Designing a minibinder against a Bradyrhizobium DUF4261 protein

How does a small protein cover a greasy surface while also satisfying the polar backbone and charged side chains around it? That is the problem posed by this site on a DUF4261 domain-containing protein from Bradyrhizobium, which offers an aromatic loop, a helix face and strand edges bordered by acidic residues.

The target sequence is: MSGQSFAPFPDYPFTLWVDILPFRSEAKIGAVTMGLSAFAGREIEFETGKLPPSVMIDKVTGLAAYLVEHGAVVKDGDTFGGDEHERFTARYRASERFAGLPVLFCADAAS

The starting binder, 68 residues long, is: MARRYPRRDVYLIEDPRGVLLLEILYDEDDEIAFARFALAEGDSAEVVRRARERGFEVRPYLPFRLFR

The two are predicted to dock like this:
Amino acid sequence: MSGQSFAPFPDYPFTLWVDILPFRSEAKIGAVTMGLSAFAGREIEFETGKLPPSVMIDKVTGLAAYLVEHGAVVKDGDTFGGDEHERFTARYRASERFAGLPVLFCADAAS
Amino acid sequence: MARRYPRRDVYLIEDPRGVLLLEILYDEDDEIAFARFALAEGDSAEVVRRARERGFEVRPYLPFRLFR
């Protein structure tokens, strides 16, 4: 407990705050963003049976930053990932888990 | 619920158009409770410089590539 809720940066223009909320779904983990739609038009919902939780958070963060920087450039069915063999498919849909929330739904790509 | 998160990782991710702050909060079982990020606008070099002066870790931008 401390005044460290970004207190080190109260004078900086950090005005684009997005929460990333993890969840569990049977044999998978996932995350959903809250607040991204104000800047990118929709939230990201990510599910994976393969990634560790912190890596999943890194991937969600990277995609979110990409969408904020470039806008709605991801097309339905696009894949994304790093330079490794791990790929994810992105699809636009209303979230089943989150009451029809408009999301870019991301999941492990079929091998 | 910051006061119920005994551990957090905080780092900056340097991006040519701005600095991304990522914070990951862990609960008492060392599981991720939630995370959040922010994007600063303006002079990223100045933001990075001030962050390093305050002891924050600055990391390269996370890899991202779109395939079609």
């Amino acid at each position: 407990m401390s005044g460290q809720s970004f207190a080190p940066f109260p004078d900086y223009p950090f005005t684009l705050w997005v929460d990333i909320l993890p969840f569990r779904s049977e044999a998978k983990i996932g995350a959903v963003t809250m607040g991204l739609s104000a800047f990118a038009g929709r939230e990201i919902e990510f599910e994976t049976g393969k990634l560790p939780p912190s890596v999943m958070i890194d991937k969600v963060t990277g995609l979110a930053a990409y969408l904020v920087e470039h806008g709605a450039v991801v097309k339905d069915g696009d894949t994304f990932g790093g330079d490794e063999h791990e790929r994810f498919t992105a699809r636009y849909r209303a979230s089943e888990r989150f009451a029809g929330l408009p999301v870019l739904f991301c999941a492990d790509a079929a091998s | 619920m910051a006061r119920r998160y005994p551990r957090r990782d905080v780092y900056l991710i340097e991006d040519p158009r701005g600095v991304l702050l990522l914070e990951i909060l862990y609960d008492e079982d060392d599981e991720i409770a939630f995370a959040r990020f922010a994007l600063a606008e303006g002079d990223s070099a100045e933001v990075v410089r001030r962050a390093r002066e305050r002891g924050f870790e600055v990391r390269p931008y996370l890899p991202f590539r779109l395939f079609r």

Every structure here, and every gain, loss or tie, is a computational estimate rather than a measurement. Each trial makes substitutions in the best binder so far, called the template.

If we built the Leu20Gln and Arg50Ala variant, would it beat the starting template? Probably not; they are predicted to be even. Leu20 rests on target Ala65 and Arg50 on target Tyr12, whereas their replacements only graze the target. Neither contact seems essential, though new packing by binder Phe34 may compensate. The template stays.

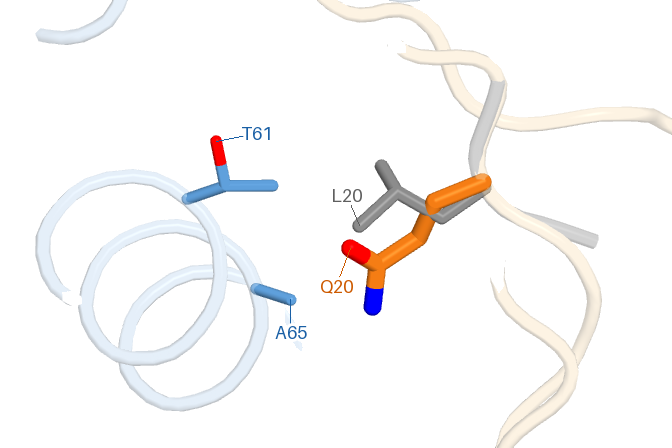
Leu20Gln near target Thr61 and Ala65, with the old side chain gray, the new one orange and target residues blue. Throughout, dashed lines are the polar contacts of just the one model drawn; only those that persist from model to model count as bonds in the text.

What happens to affinity when Leu21Phe and Arg68Asp are introduced? Predicted affinity holds steady, so neither is kept. The new ring adds target Phe9 to the contacts with Phe6 and Phe14, while Asp68 gives up a salt bridge to target Asp78. A gain may cancel a loss, or both may matter little.

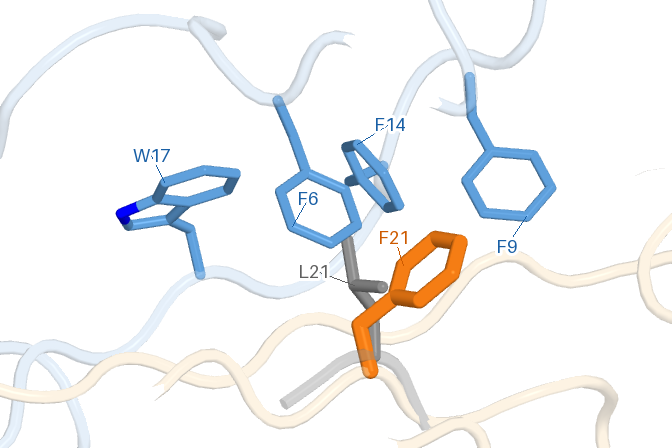
Leu21Phe among target Phe6, Phe9, Phe14 and Trp17.

Is Phe37Met better, worse or the same for binding? Better, by prediction, and it becomes the template. This residue in the binder's third strand keeps its backbone hydrogen bond to target Val18 and its packing on Val18, Thr61 and Ala64, but trades target Ile20 for Ala65. Flexible methionine may fit against the helix more comfortably than a rigid ring.

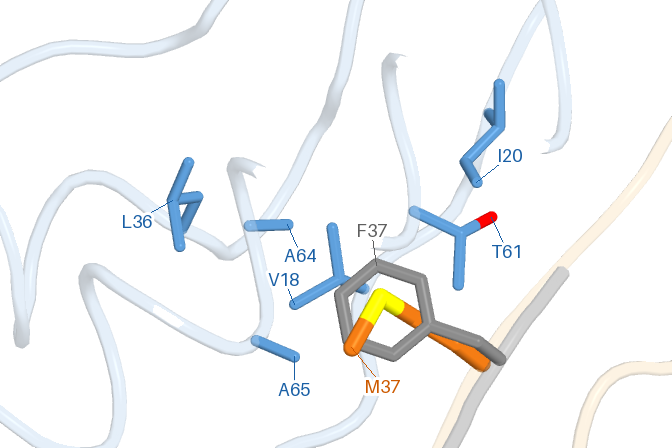
Phe37Met with target Val18, Ile20, Thr61, Ala64 and Ala65.

Do Leu20Val and Phe67Leu make the binder stickier? No, it is modelled as about equally sticky, and the template stands. Val20 scarcely reaches target Ala65, but Leu67, in the fourth strand, still lies against target Thr79, Phe80 and Arg87. An aromatic ring appears dispensable there.

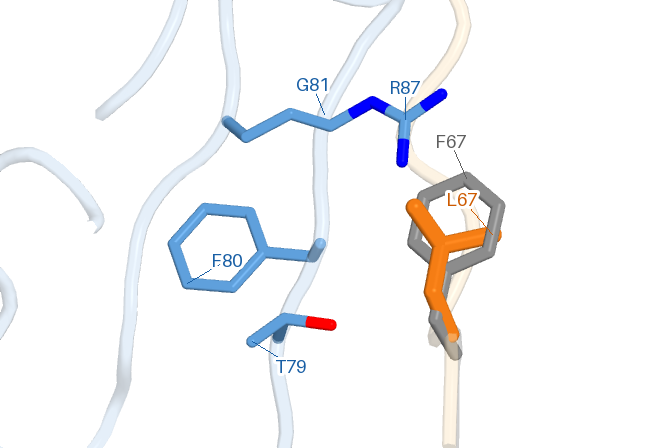
Phe67Leu beside target Thr79, Phe80 and Arg87.

Should we prioritize Leu21Val with Val47Ile? Yes; predicted binding rises, and both join the template. In the second strand, Val21 contacts target Phe6 and Phe9, where this template's leucine meets Pro8, Phe9 and Phe14. On the binder helix, Ile47 keeps target Tyr12 and adds Phe9. Together they may cradle the aromatic loop better, but we cannot divide the credit.

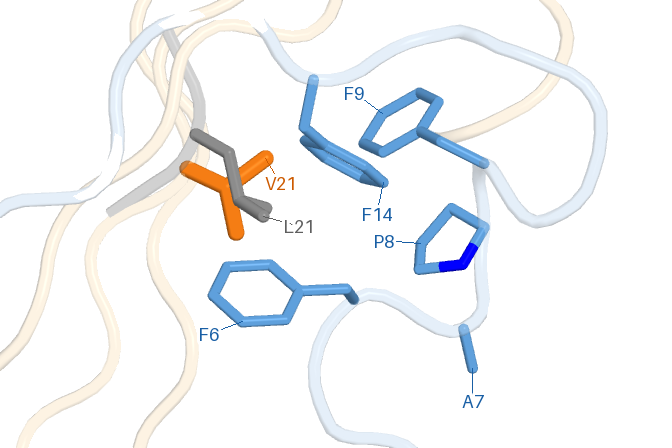
Leu21Val with target Phe6, Pro8, Phe9 and Phe14.

Would an Arg17Asp variant outdo the template? Probably not; it is expected to fall short, and is dropped. The binder's loop arginine lies against target Glu69, and aspartate puts a negative charge beside that acid, so repulsion is the likely cost.

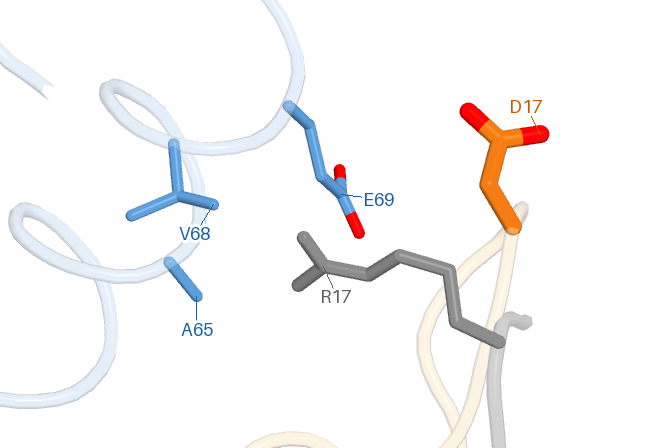
Arg17Asp near target Val68 and Glu69.

How does affinity respond to Ala35Glu with Leu39Arg? It is predicted to fall steeply, with no reliable bound arrangement, and we discard the pair. Both original residues hydrogen-bond to the target backbone, Ala35 at target Ile20 and Leu39 at target Thr15 and Leu16. Charges along this largely nonpolar seam are plausibly costly, though either could be responsible.

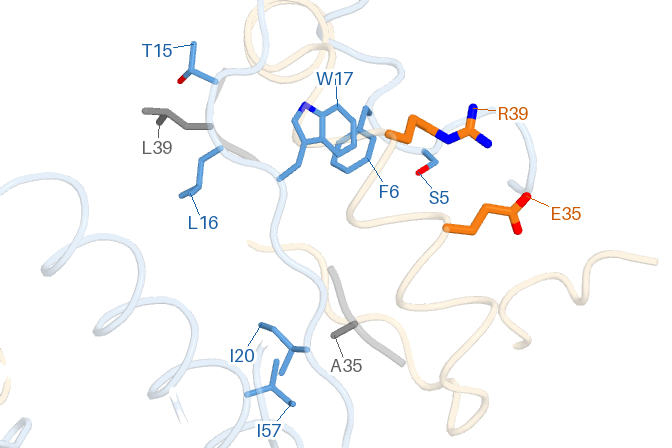
Ala35Glu and Leu39Arg laid onto the earlier pose, near target Thr15, Leu16, Ile20 and Ile57.

Is Leu20Ile with Ile47Thr better, worse or the same? Far worse in the prediction, which cannot place the binder with confidence, so the template stays. Loosening binder position 20 from target Ala65 is tolerated in earlier trials, which casts suspicion on polar threonine replacing the isoleucine against target Phe9 and Tyr12. The pairing leaves that unproven.

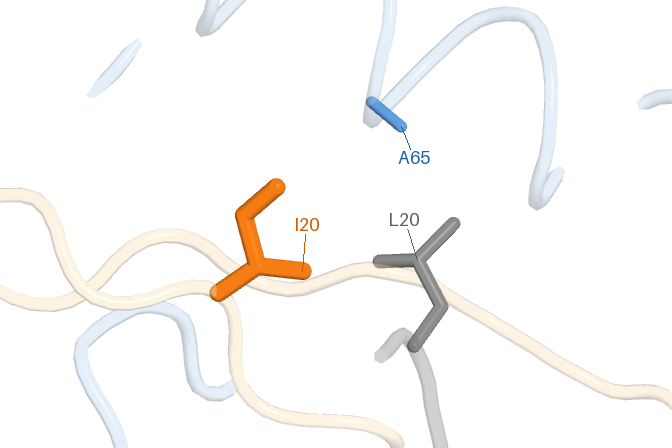
Leu20Ile laid onto the earlier pose, beside target Ala65.

Does Ala35Val make the binder stickier? No, it is computed to be less sticky, and alanine stays. Valine keeps the backbone bond and adds packing on target Ile20 and Ile57, but binder Met37 and Leu22 lose their respective contacts with those same residues. The extra bulk seems to displace its neighbours.

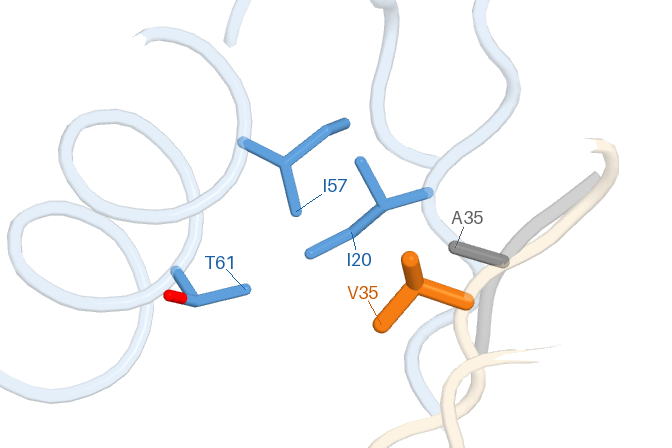
Ala35Val with target Ile20, Ile57 and Thr61.

Does Arg54Gln deserve priority? There is no particular reason; predicted binding is unchanged, and so is the template. From the binder helix, glutamine still hydrogen-bonds to the backbone of target Pro8, although the packing there is lost. The positive charge appears unnecessary.

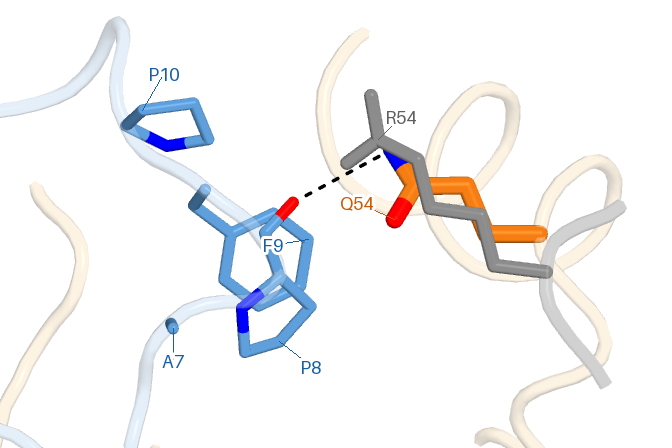
Arg54Gln beside target Pro8, Phe9 and Pro10.

Suppose we made Ala35Leu with Phe67Leu: would it win? Probably not; it is predicted to fall far short, and is set aside. Leu35 takes over target Ile20 and Ile57 from its neighbours much as valine does, while Leu67 loses packing on target Thr79 and Gly81. Since Leu67 is tolerated in an earlier pair, crowding at position 35 is the likelier cause.

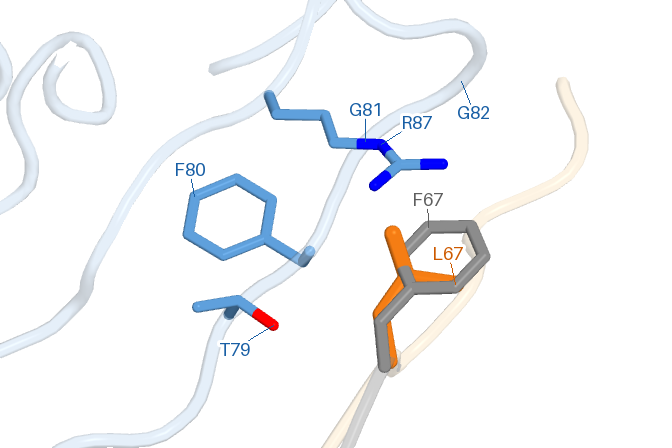
Phe67Leu with target Thr79, Phe80, Gly81 and Arg87.

What does Leu62Ala do to affinity? Predicted affinity rises, and this becomes the template. The loop leucine has no stable target contact, and alanine only brushes target Asp58 and Lys59. Next door, however, binder Tyr61 now settles on target Gly62 and Ala65. Trimming one side chain may let another reach the helix.

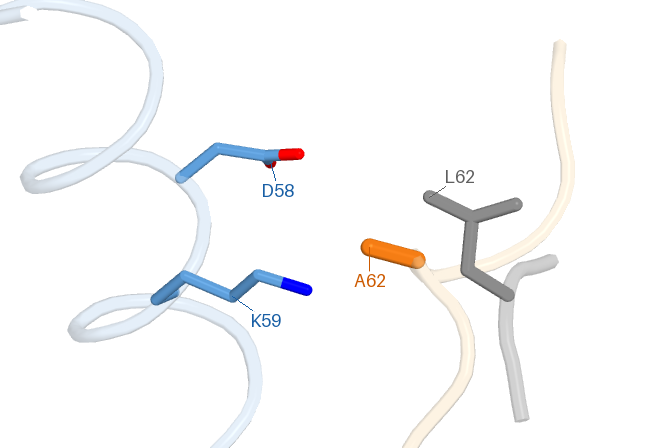
Leu62Ala near target Asp58 and Lys59.

Does Arg68Leu bind better, worse or the same? Worse, by prediction, so arginine stays. Leucine at the binder's last position loses the salt bridge to target Asp78, and binder Tyr61 leaves the helix. The earlier Asp68 pair loses that bridge without a net penalty, so an exposed greasy side chain or the Tyr61 change may also matter.

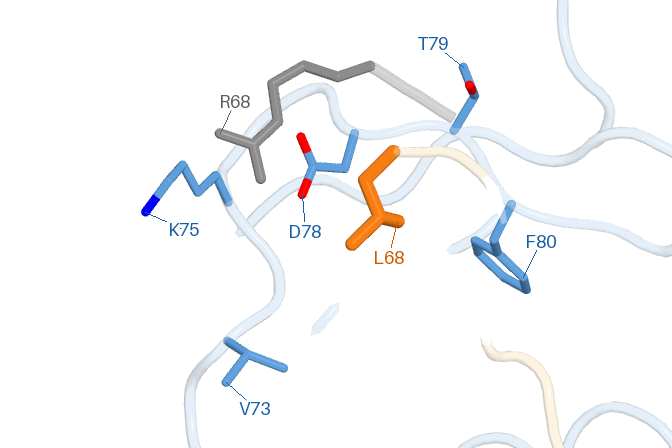
Arg68Leu with target Lys75, Asp78 and Thr79.

Is the binder stickier with Phe67His? No, it is modelled as less sticky, and we keep the template. Histidine adds a hydrogen bond to the backbone of target Gly81, but binder Arg65 loses its own bond there, and binder Tyr61 loses its packing. A polar ring may suit this patch less well than phenylalanine or leucine.

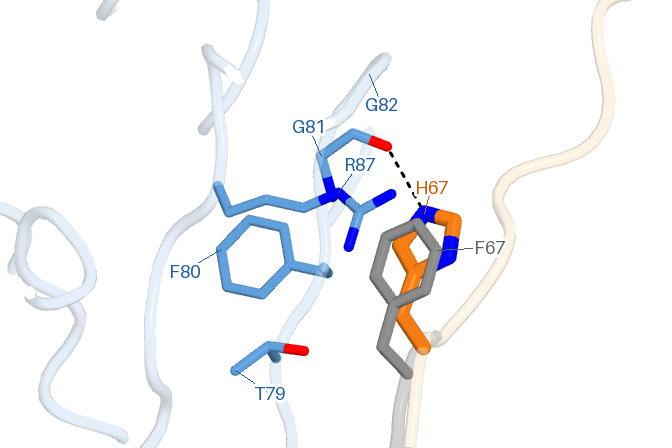
Phe67His beside target Thr79, Phe80, Gly81 and Arg87.

Should Phe67Trp move up our list? No, leave it out; predicted binding falls sharply. Tryptophan keeps the bonds to target Thr79 but packs against target Asp83 in place of Gly81, while binder Ile32, Met37 and Tyr61 shed contacts. The larger ring probably unsettles the wider fit.

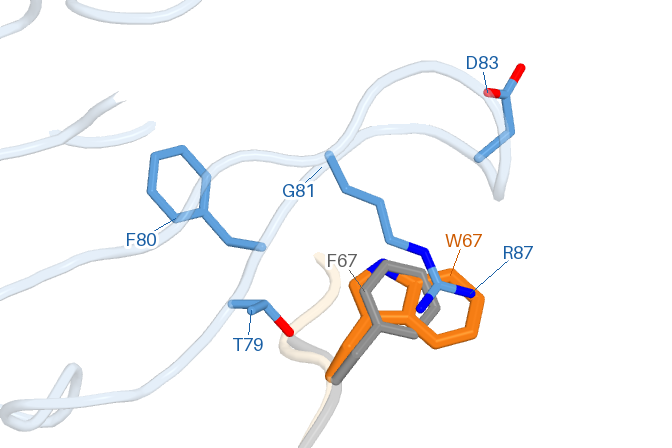
Phe67Trp with target Thr79, Phe80, Asp83 and Arg87.

Would a binder carrying Arg36Thr and Glu41Arg beat the template? Probably not; it is expected to trail by a wide margin, and neither is kept. In the third strand, Thr36 nearly loses target Phe6, and Arg41 keeps its backbone bond to target Pro13 but no longer rests on Thr15. Bonding and packing at target Gly81 also disappear. Either substitution could be to blame.

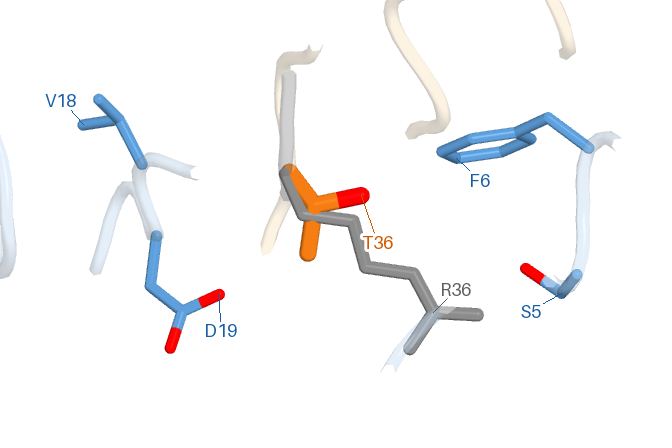
Arg36Thr near target Phe6, Val18 and Asp19.

Where does affinity go with Ala38Trp? Far down in the prediction, so alanine remains. Both residues contact target Phe6, Phe14 and Trp17, but with tryptophan, binder Arg36 loses target Phe6 and binder Ala40 loses target Phe14. This aromatic cluster seems to leave little room for another ring.

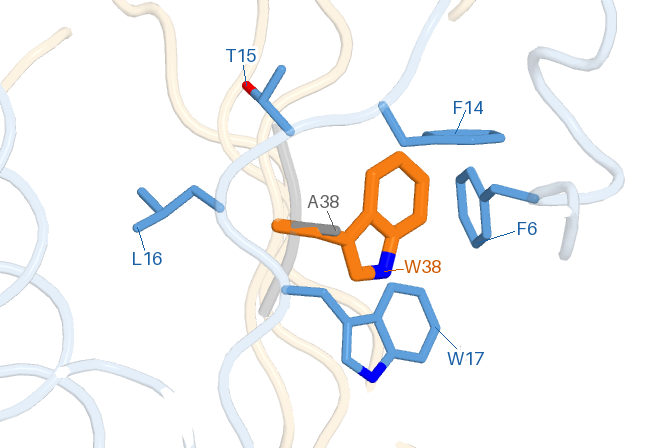
Ala38Trp among target Phe6, Phe14 and Trp17.

Is Ala51Tyr an improvement, a setback or a tie? A large predicted setback, and it is not kept. Alanine on the binder helix sits against target Phe9; tyrosine meets target Pro10 instead, and the binder shifts, pulling its Val21 and Glu23 off target Phe6. The ring presumably cannot fit where the methyl group does.

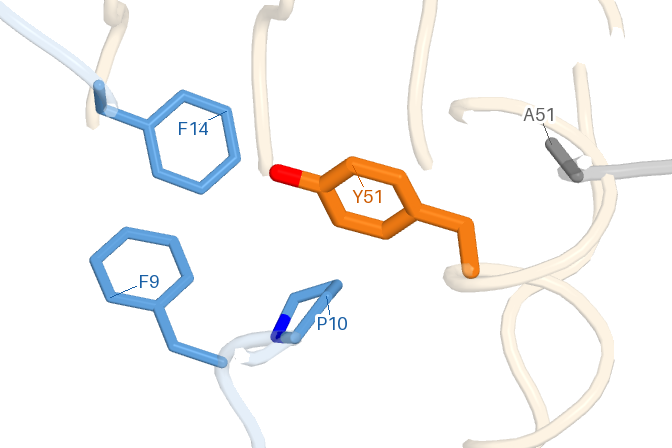
Ala51Tyr near target Phe9, Pro10 and Phe14, with the old binder laid onto the new pose.

Does Pro63Ser make the binder stickier? No, it is predicted to be less sticky, and proline stays. This loop proline only skims target Lys59, Gly81 and Gly82, and serine makes no lasting contact, so direct contacts explain little. Proline's rigidity may help position binder Tyr61, which here loses target Gly62.

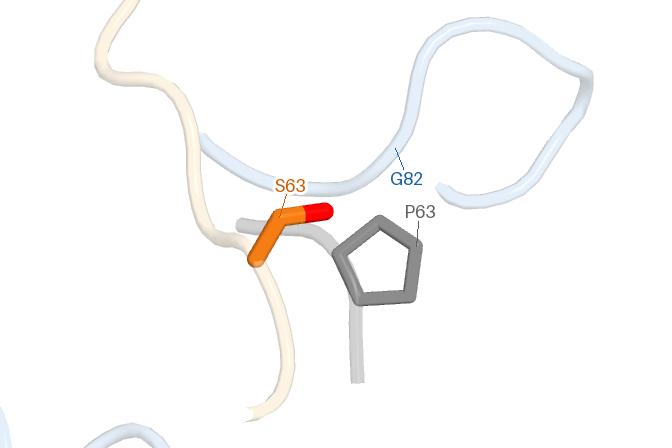
Pro63Ser near target Gly82.

The best design overall carries Leu21Val, Phe37Met, Val47Ile and Leu62Ala. It is predicted to bind far better than the start, with a confidently modelled interface.

Its sequence is: MARRYPRRDVYLIEDPRGVLVLEILYDEDDEIAFARMALAEGDSAEIVRRARERGFEVRPYAPFRLFR

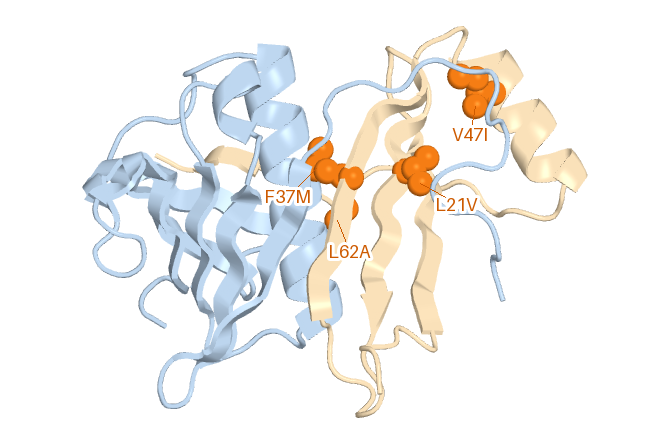
The final complex, with the target pale blue, the binder pale orange and side chains that differ from the start as orange spheres.

So what does this target want? The predictions favor backbone pairing along the binder's third strand, at positions 35, 37, 39 and 41, and along its fourth, at 65 and 67. They favor hydrophobic side chains of fitting size: methionine at 37 against the target helix, Val21 and Ile47 together at the aromatic loop, and phenylalanine, or perhaps leucine, at 67. They also favor alanine at 62, proline at 63, and keeping binder Arg17 and Arg68 near the target's acids.

What they disfavor most clearly is bulk at binder positions 35, 38 and 51, where alanine appears to allow a close approach. They also argue against an acid at 17, histidine or tryptophan at 67 and, less certainly, new charges at 35 and 39, a polar residue at 47, or replacing Arg36 and Glu41. At this site, a side chain is best judged by what it lets its neighbours do as well as by what it touches.